Side-chain swaps in an antibody Fv modelled against an Hsp90 ATPase activator homolog

The target was the Activator of Hsp90 ATPase homolog 1-like protein from Agromyces.

Target sequence: MGGMDVFVARSGGLAGIRLTWHVKVDDQPDADDWFVLIEEIPWNEVPPVPPEPDRFTWDIRCEPSDPTEPGGRDPIAQTAEATLAERQLTGPWRQLVDRVRETTEPQREAPRAPRAR

Starting Fv, with heavy chain (HC) and light chain (LC) each numbered sequentially: VH: QVQLVQSGAEVKKPGSSVKVSCKASGGSFNPGVMGWVRQAPGQGLEWVGSVRLVFGTTNYARKFQGRVTITADKSSNIAYMELTSLRFEDTAVYYCARTGRDDRGGGPPHPLDGLAVWGQGTTVTVSS VL: QSALTQPPSASGSPGQSVTISCTGTYNDIGEKNYISWYQQHAGKVPKLMIFEDSKRPSGVPDRFSGSKSGNTASLTVSGLQAEDEADYYCSSSSRRARTYVFGGGTKLTVL

Modelled complex:
């Protein structure tokens, strides 16, 4: 039996704060609606994200899951992910992110460490 | 308009394997589910298995479990069904068929659970 | 040995209505499964006529209607026309697992 984990992160803005959300679709009473949203997303059609200072960047990742596997991840399934600029968060992308944010509270991550390179 | 074009007819001996391809053209392969459905001569439709086109995750009908492998190659827009240990009873037309259109701009409702687009079928004949 | 039972045949005269039944268990036709109907003319590939129990794809006339109640789904063809003569299959699917189960099919004859 296949499941799904959805991860959303929002980064950037004036404070540089990164917020993360995680939903286990299998635990949701409306799991079928979640699969509809996820399957409608055009994962291969997102243009590269140009830098936009002081604007948010959105990372979206969907990982098929298998509760019988170590770590809960389906070892043969492929992960879908995309990075969107704020203005690209439209259509099915916005619908998914809105549903995630309505379903769970974000966790705040510490700002990323400065890059050595 | 998505079209599904399948590989050509195959004649196989019992105990061998067959691999049928299904190529999507004229539209996005990415969202949705590809099902494989067969029809033996004079018989009804029988589901063999399905693959989620983005994620590669599969489910198979119980009678084919262990003999069928379904894959999808997103880079080429080709899905495959391989059936092994062929028997005379596997003689059938094998269809690929997929869910829904990838049209989000005010078009008709998406057939999200229905198999809306069908390939032309691939005849597999198992004879000695 | 289909899990979904359809009558092997049905018939009607032009202009009349015909209803084709599709009966299964609660695991096949229950709340979490969606019913589709397919039309197949002789020698042709199947065509989706109904999805999500009662919805029609673009291009399917509204004289084709679907319904689901209890463990039974129905396809009604009203205003019967000669070109409606074909085989009709119901299918039950789980959107989450993407499993499908087909009925045995019904040959619809237009008298």
């Amino acid at each position: 039996m296949g499941g799904m984990d959805v991860f959303v992160a929002r980064s950037g803005g004036l404070a540089g704060i990164r917020l993360t959300w995680h939903v286990k679709v299998d635990d949701q009473p409306d799991a079928d609606d979640w699969f509809v949203l996820i399957e409608e997303i055009p994962w291969n059609e997102v243009p590269p994200v140009p830098p936009e200072p002081d604007r948010f960047t959105w990372d979206i990742r969907c990982e098929p899951s298998d509760p019988t596997e170590p770590g809960g991840r389906d070892p043969i399934a492929q992960t879908a992910e995309a990075t969107l600029a704020e203005r690209q968060l439209t259509g099915p992308w916005r619908q998914l992110v809105d549903r995630v944010r309505e379903t769970t509270e974000p966790q705040r991550e510490a700002p990323r460490a400065p890059r050595a390179r | 308009q998505v079209q599904l074009v399948q590989s050509g007819a195959e004649v196989k001996k019992p105990g061998s394997s067959v691999k049928v391809s299904c190529k999507a053209s004229g539209g996005s392969f990415n969202p949705g589910v590809m099902g494989w459905v067969r029809q033996a001569p004079g018989q009804g439709l029988e589901w063999v298995g399905s693959v989620r086109l983005v994620f590669g995750t599969t489910n198979y009908a119980r009678k084919f479990q262990g003999r069928v492998t379904i894959t999808a190659d997103k880079s080429s827009n080709i899905a495959y069904m391989e059936l092994t240990s062929l028997r005379f009873e596997d003689t059938a037309v094998y269809y690929c068929a997929r869910t829904g259109r990838d049209d989000r701009g005010g078009g008709p409702p998406h057939p999200l659970d229905g198999l809306a687009v069908w390939g032309q079928g691939t005849t597999v004949t198992v004879s000695s | 040995q289909s899990a979904l039972t359809q009558p092997p045949s049905a018939s009607g005269s032009p202009g009349q209505s015909v209803t084709i039944s599709c009966t299964g268990t609660y695991n096949d036709i229950g709340e979490k499964n969606y019913i589709s109907w397919y039309q197949q003319h002789a020698g042709k590939v199947p065509k989706l006529m109904i999805f999500e129990d009662s919805k029609r794809p673009s291009g399917v006339p509204d004289r084709f209607s679907g319904s689901k109640s209890g463990n039974t789904a129905s396809l009604t063809v009203s205003g019967l026309q000669a070109e409606d003569e074909a085989d009709y299959y119901c299918s039950s699917s789980s959107r989450r697992a993407r499993t499908y189960v087909f009925g045995g099919g019904t040959k619809l004859t237009v008298l």

All structures and effects on binding were computed with a model, not measured.

The first mutant was HC R104->L/LC R96->V. HC R104, in CDR-H3, had no steady contact with the target, while LC R96, in CDR-L3, formed a salt bridge with target D26 and lay against F35. Predicted binding was weaker than for the starting design, which remained the running best. The model could not place the mutant reliably. Losing the salt bridge was a plausible cause, although the two swaps were not tested separately.

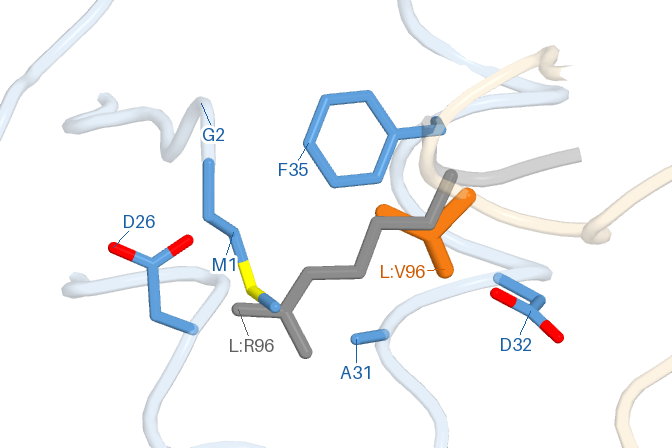
LC R96->V near target D26, D32 and F35, with the mutant laid onto the earlier pose, the old side chain gray, the new one orange and target residues blue. Only one of the repeated predictions is pictured each time, with dashes for its possible hydrogen bonds; the text follows the consensus of the predictions, so the two can differ.

HC V54->H altered a CDR-H2 valine that rested on target W43. The swap was predicted to be damaging and was dropped. No dependable pose emerged, but a larger, polar ring may have fitted poorly where a compact hydrophobic group had met the tryptophan.

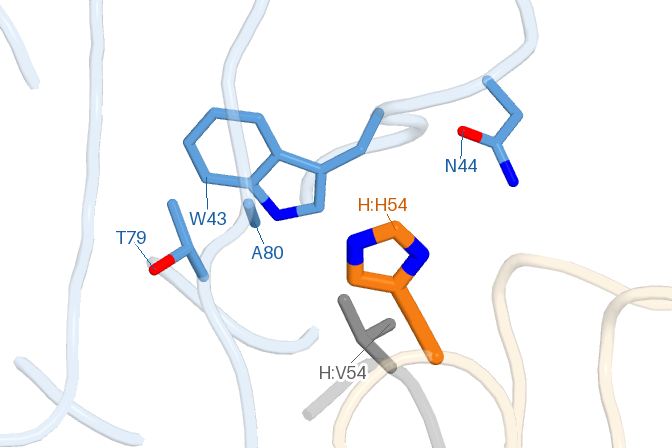
HC V54->H near target W43, N44 and A80.

In CDR-H1, HC S28->T replaced a serine that only grazed target E45. The change was predicted to be tolerated, with no real gain, and was not kept. Threonine hydrogen-bonded to target N44, so either small hydroxyl side chain seemed to suit this polar spot.

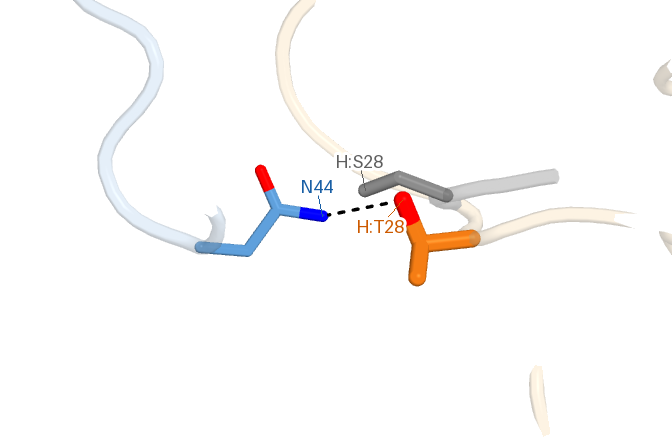
HC S28->T beside target N44, with the old binder laid onto the new pose.

HC T57->F/HC D102->Y introduced aromatic rings in CDR-H2, where T57 touched target A77, and in CDR-H3, where D102 had no lasting contact. This mutant was a poorer predicted binder and was set aside. Its pose was uncertain, and the result alone could not show which ring was responsible.

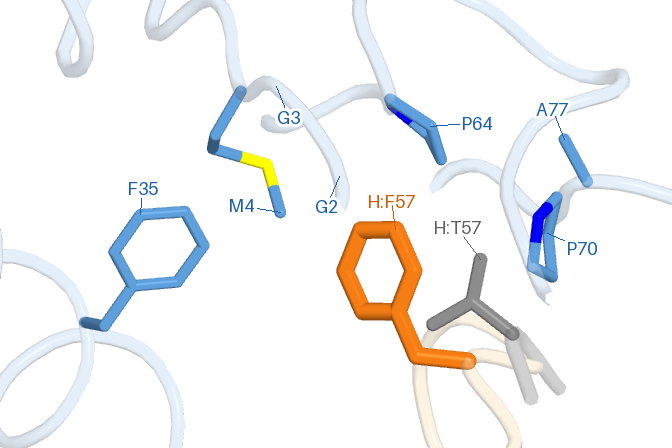
HC T57->F near target M4, P64 and A77.

LC R95->F changed a CDR-L3 arginine that leaned on target V36. By the model, the mutant was less likely to bind, so the arginine stayed. No trustworthy pose was found. Phenylalanine might seem a natural partner for valine, but a flexible, positive side chain may have better suited a target helix that also carried D32, E39 and E40.

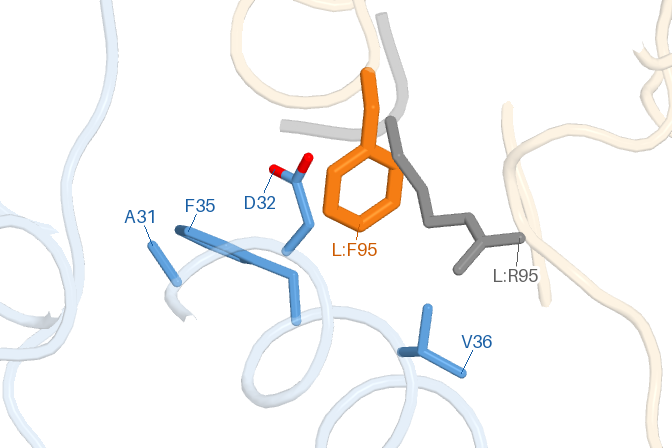
LC R95->F near target D32, F35 and V36.

HC T57->F was then made alone, again replacing the threonine next to target A77. It was expected to reduce affinity and was discarded. The model again failed to settle on a pose. This swap was thus enough to do harm without HC D102->Y, perhaps because the site lacked room for a ring.

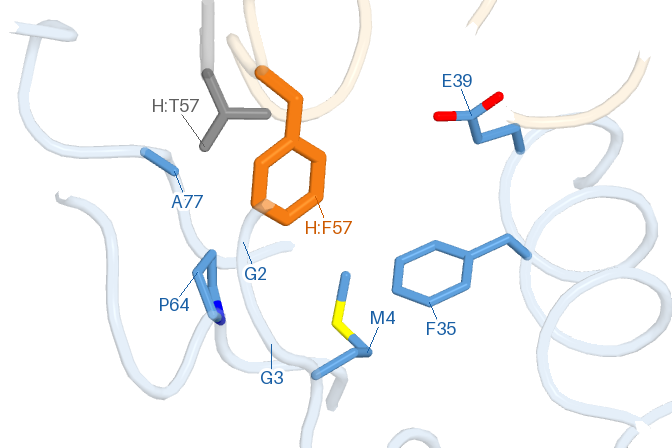
HC T57->F near target M4, E39 and A77.

HC P108->W replaced a CDR-H3 proline that made no steady contact. Predicted binding was stronger, and the mutant became the running best. The pose shifted, with the tryptophan nestling among target P42, V46, P47, Q88, P92 and W93 and hydrogen-bonding to T90. HC S28 also settled against target E45, and LC R96 gained a salt bridge with target D32. The indole probably helped by covering an unused, proline-rich hydrophobic patch while also offering a hydrogen-bond donor.

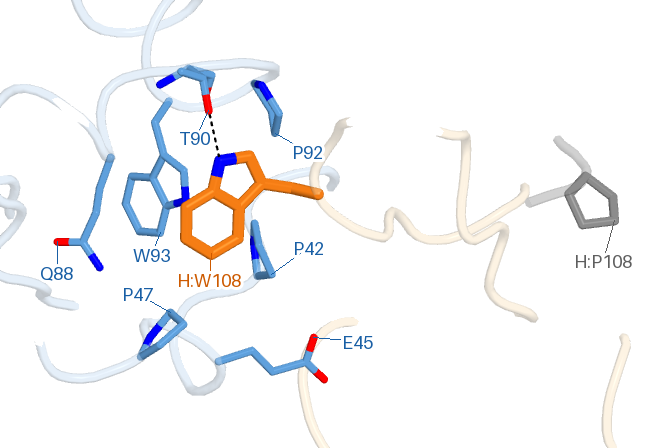
HC P108->W among target P42, P47, T90, P92 and W93, with the old binder laid onto the new pose.

On that background came HC G56->L/HC P109->T. The CDR-H2 glycine had no regular partner, and the CDR-H3 proline brushed target E40, P42 and E45. The pair was predicted to be advantageous and was carried forward. Leucine packed against target Q78, while threonine only skimmed E45. LC K32 gained a salt bridge with target D32, and HC W108 lost touch with target P47. The leucine's added surface may have helped, but neither swap could be credited alone.

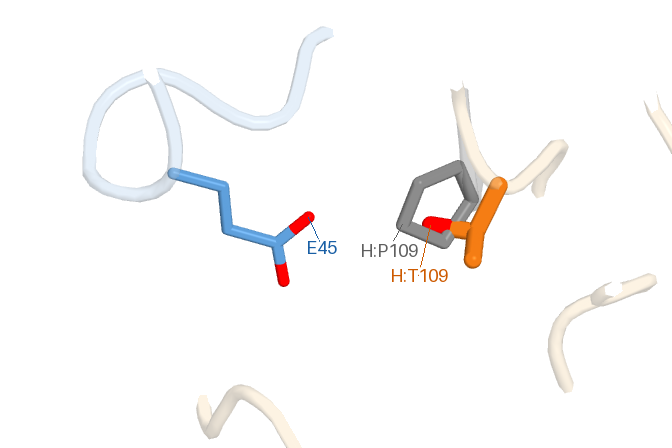
HC P109->T beside target E45.

HC P31->N changed a CDR-H1 proline seated against target E40, I41 and P42. Predicted binding was essentially unchanged, and the proline was retained. Asparagine still met target I41 and hydrogen-bonded to the E40 backbone, while HC N30 bonded to target E45. These gains may have offset lost contacts, including those of HC F55 with target P64 and LC K32 with target D32.

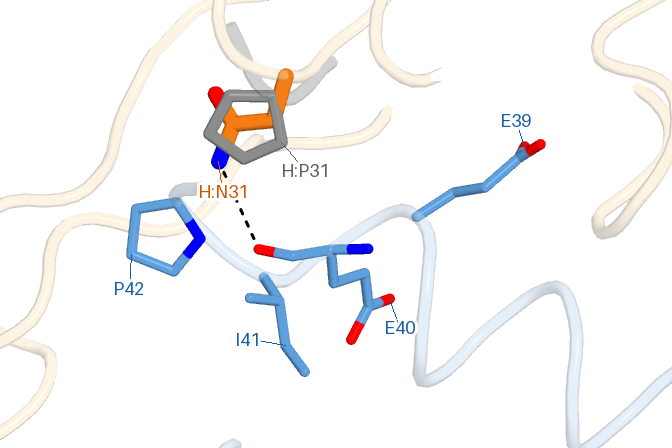
HC P31->N near target E40, I41 and P42.

HC P31->E put a negative charge in place of the same proline, beside target E40, I41 and P42. This mutant was a far poorer predicted binder and was abandoned. Glutamate kept the packing on target P42 alone and came close to E45. Since neutral asparagine had been tolerated, repulsion from this acidic stretch was the likely cause.

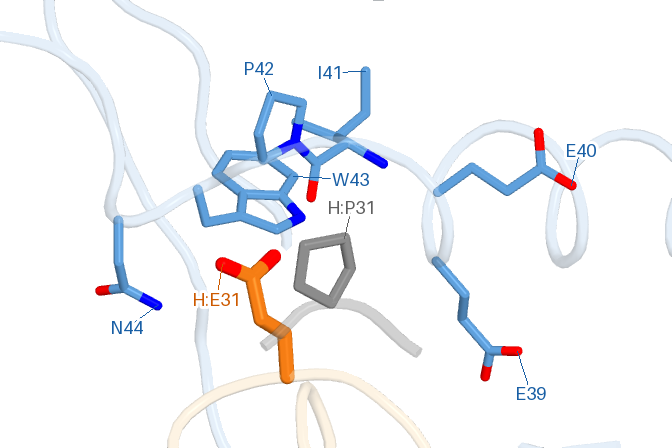
HC P31->E near target E39, E40 and P42.

HC G106->D/LC A97->Y altered a CDR-H3 glycine at the edge of target T90 and a CDR-L3 alanine with no steady contact. Together the swaps were expected to enhance affinity, giving a new running best. The aspartate lightly touched target T90, G91 and P92, and the tyrosine just reached D32. HC W108 gained target P47 and L84, and HC F55 traded target P64 for I76, while the LC K32 salt bridge disappeared. The new side chains' faint contacts did not explain the gain, which could not be assigned to either.

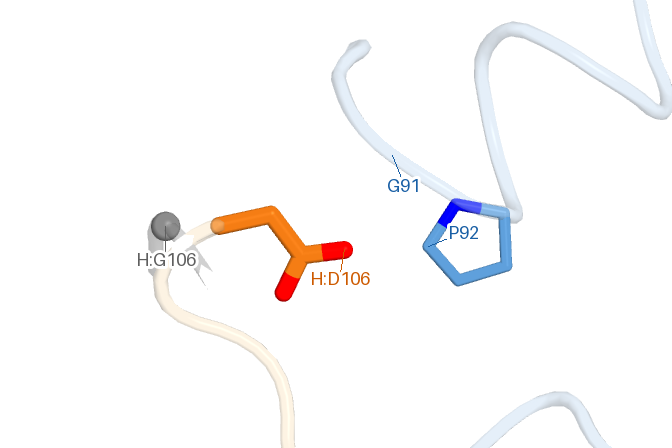
HC G106->D near target G91 and P92.

HC R101->H replaced a CDR-H3 arginine that did not consistently reach the target. The swap was predicted to be neutral and was not adopted. Histidine found no partner either, which probably explained the indifference. HC T109 gained a backbone hydrogen bond with target E45, while HC W108 lost target P47.

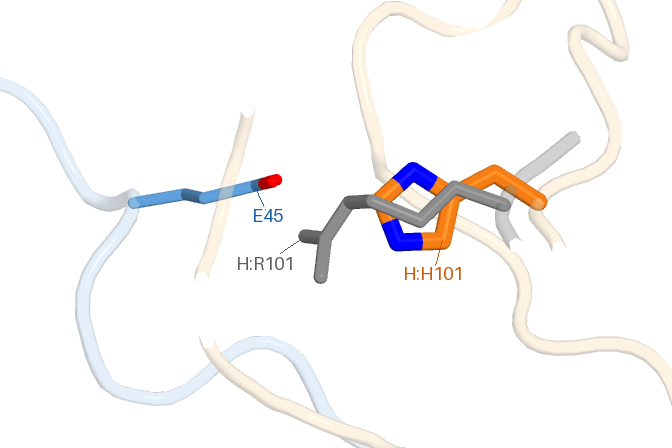
HC R101->H near target E45.

In HC F55->Q/HC T109->K, the CDR-H2 phenylalanine had been lodged among target M4, I38, E39, C62, I76 and A80, whereas the threonine had only grazed P42 and E45. Predicted binding was much weaker, and both swaps were dropped. Each new side chain made only glancing contacts, the pose moved, and HC P31 and V54 lost packing. Removing the ring from a mostly hydrophobic pocket was the likelier cause, though the lysine may have contributed.

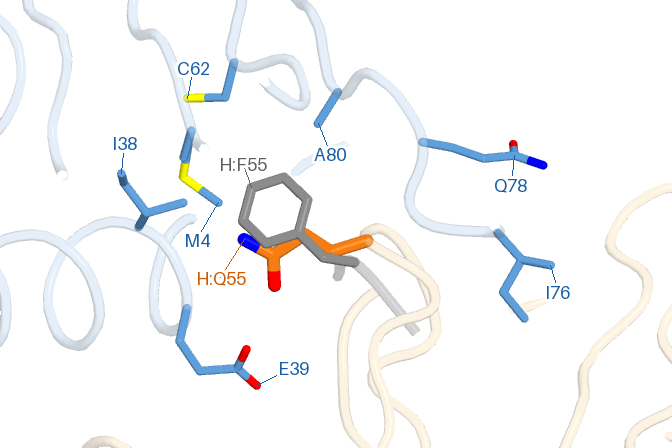
HC F55->Q near target M4, I38, C62 and A80.

HC P31->R/HC R52->Y replaced the proline on target E40, I41 and P42, along with a CDR-H2 arginine that packed against target E39 and formed a salt bridge with it. The combination was predicted to be damaging and was not kept. The new arginine touched target P42 and hydrogen-bonded to the E40 backbone, but tyrosine scarcely reached E39. LC R98 switched its salt bridge from target E40 to E39, and HC W108 lost some packing. Loss of the HC R52 charge pair may have mattered most, although neither swap was isolated.

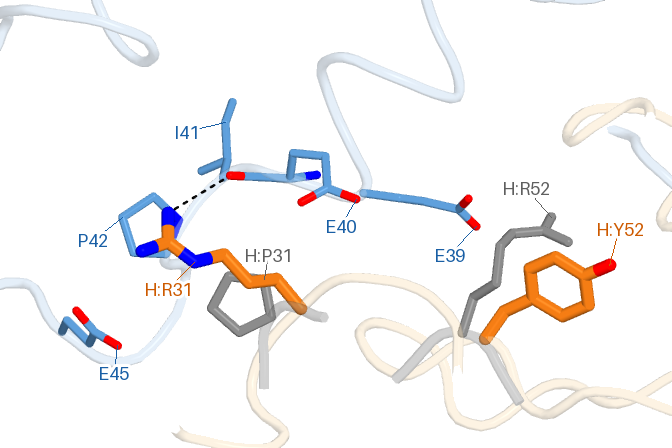
HC P31->R/HC R52->Y near target E39, E40, P42 and E45.

HC V33->A trimmed a CDR-H1 valine with no steady target contact. The mutant was more likely to bind, by the model, and became the running best. Alanine made no contact either, but LC R95 gained a salt bridge with target E40, while HC W108 lost target L84. Any benefit was presumably indirect, perhaps through a small adjustment of the loops.

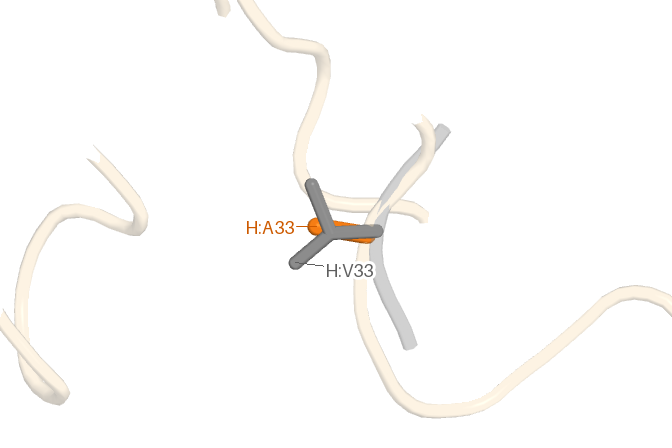
HC V33->A, with no target residue close enough to be drawn.

The best design overall was therefore HC V33->A/HC G56->L/HC G106->D/HC P108->W/HC P109->T/LC A97->Y. Its predicted binding was far stronger than at the start, and its interface was modelled with confidence.

Final sequences: VH: QVQLVQSGAEVKKPGSSVKVSCKASGGSFNPGAMGWVRQAPGQGLEWVGSVRLVFLTTNYARKFQGRVTITADKSSNIAYMELTSLRFEDTAVYYCARTGRDDRGDGWTHPLDGLAVWGQGTTVTVSS VL: QSALTQPPSASGSPGQSVTISCTGTYNDIGEKNYISWYQQHAGKVPKLMIFEDSKRPSGVPDRFSGSKSGNTASLTVSGLQAEDEADYYCSSSSRRYRTYVFGGGTKLTVL

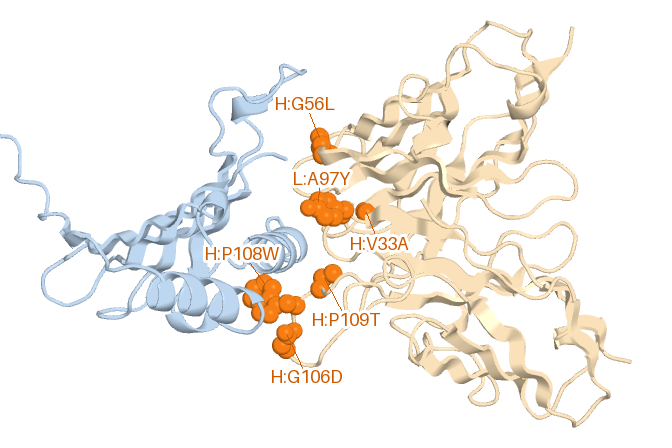
The whole final complex, with the target pale blue, the binder pale orange and side chains that differ from the start as orange spheres.

For this target, the predictions favored aromatic anchors on either side of an acidic helix: tryptophan at HC 108 for the patch around target P42, P92 and W93, and phenylalanine at HC 55 for the pocket of target M4, I38 and A80. Valine at HC 54 suited target W43, and leucine at HC 56 added packing on target Q78. Arginines matched the acidic surface, with HC R52 on target E39, LC R95 and R98 on E40, and LC R96 on D32. Target E45 accepted hydrogen bonds from HC S28 and T109, and a salt bridge from HC R101 in the final model. Proline or neutral asparagine served at HC 31, and alanine was preferred to valine at HC 33. The predictions argued against a negative charge at HC 31, histidine at HC 54, and phenylalanine at HC 57 or LC 95. Less directly, from paired swaps, they also argued against giving up HC F55, HC R52 or LC R96.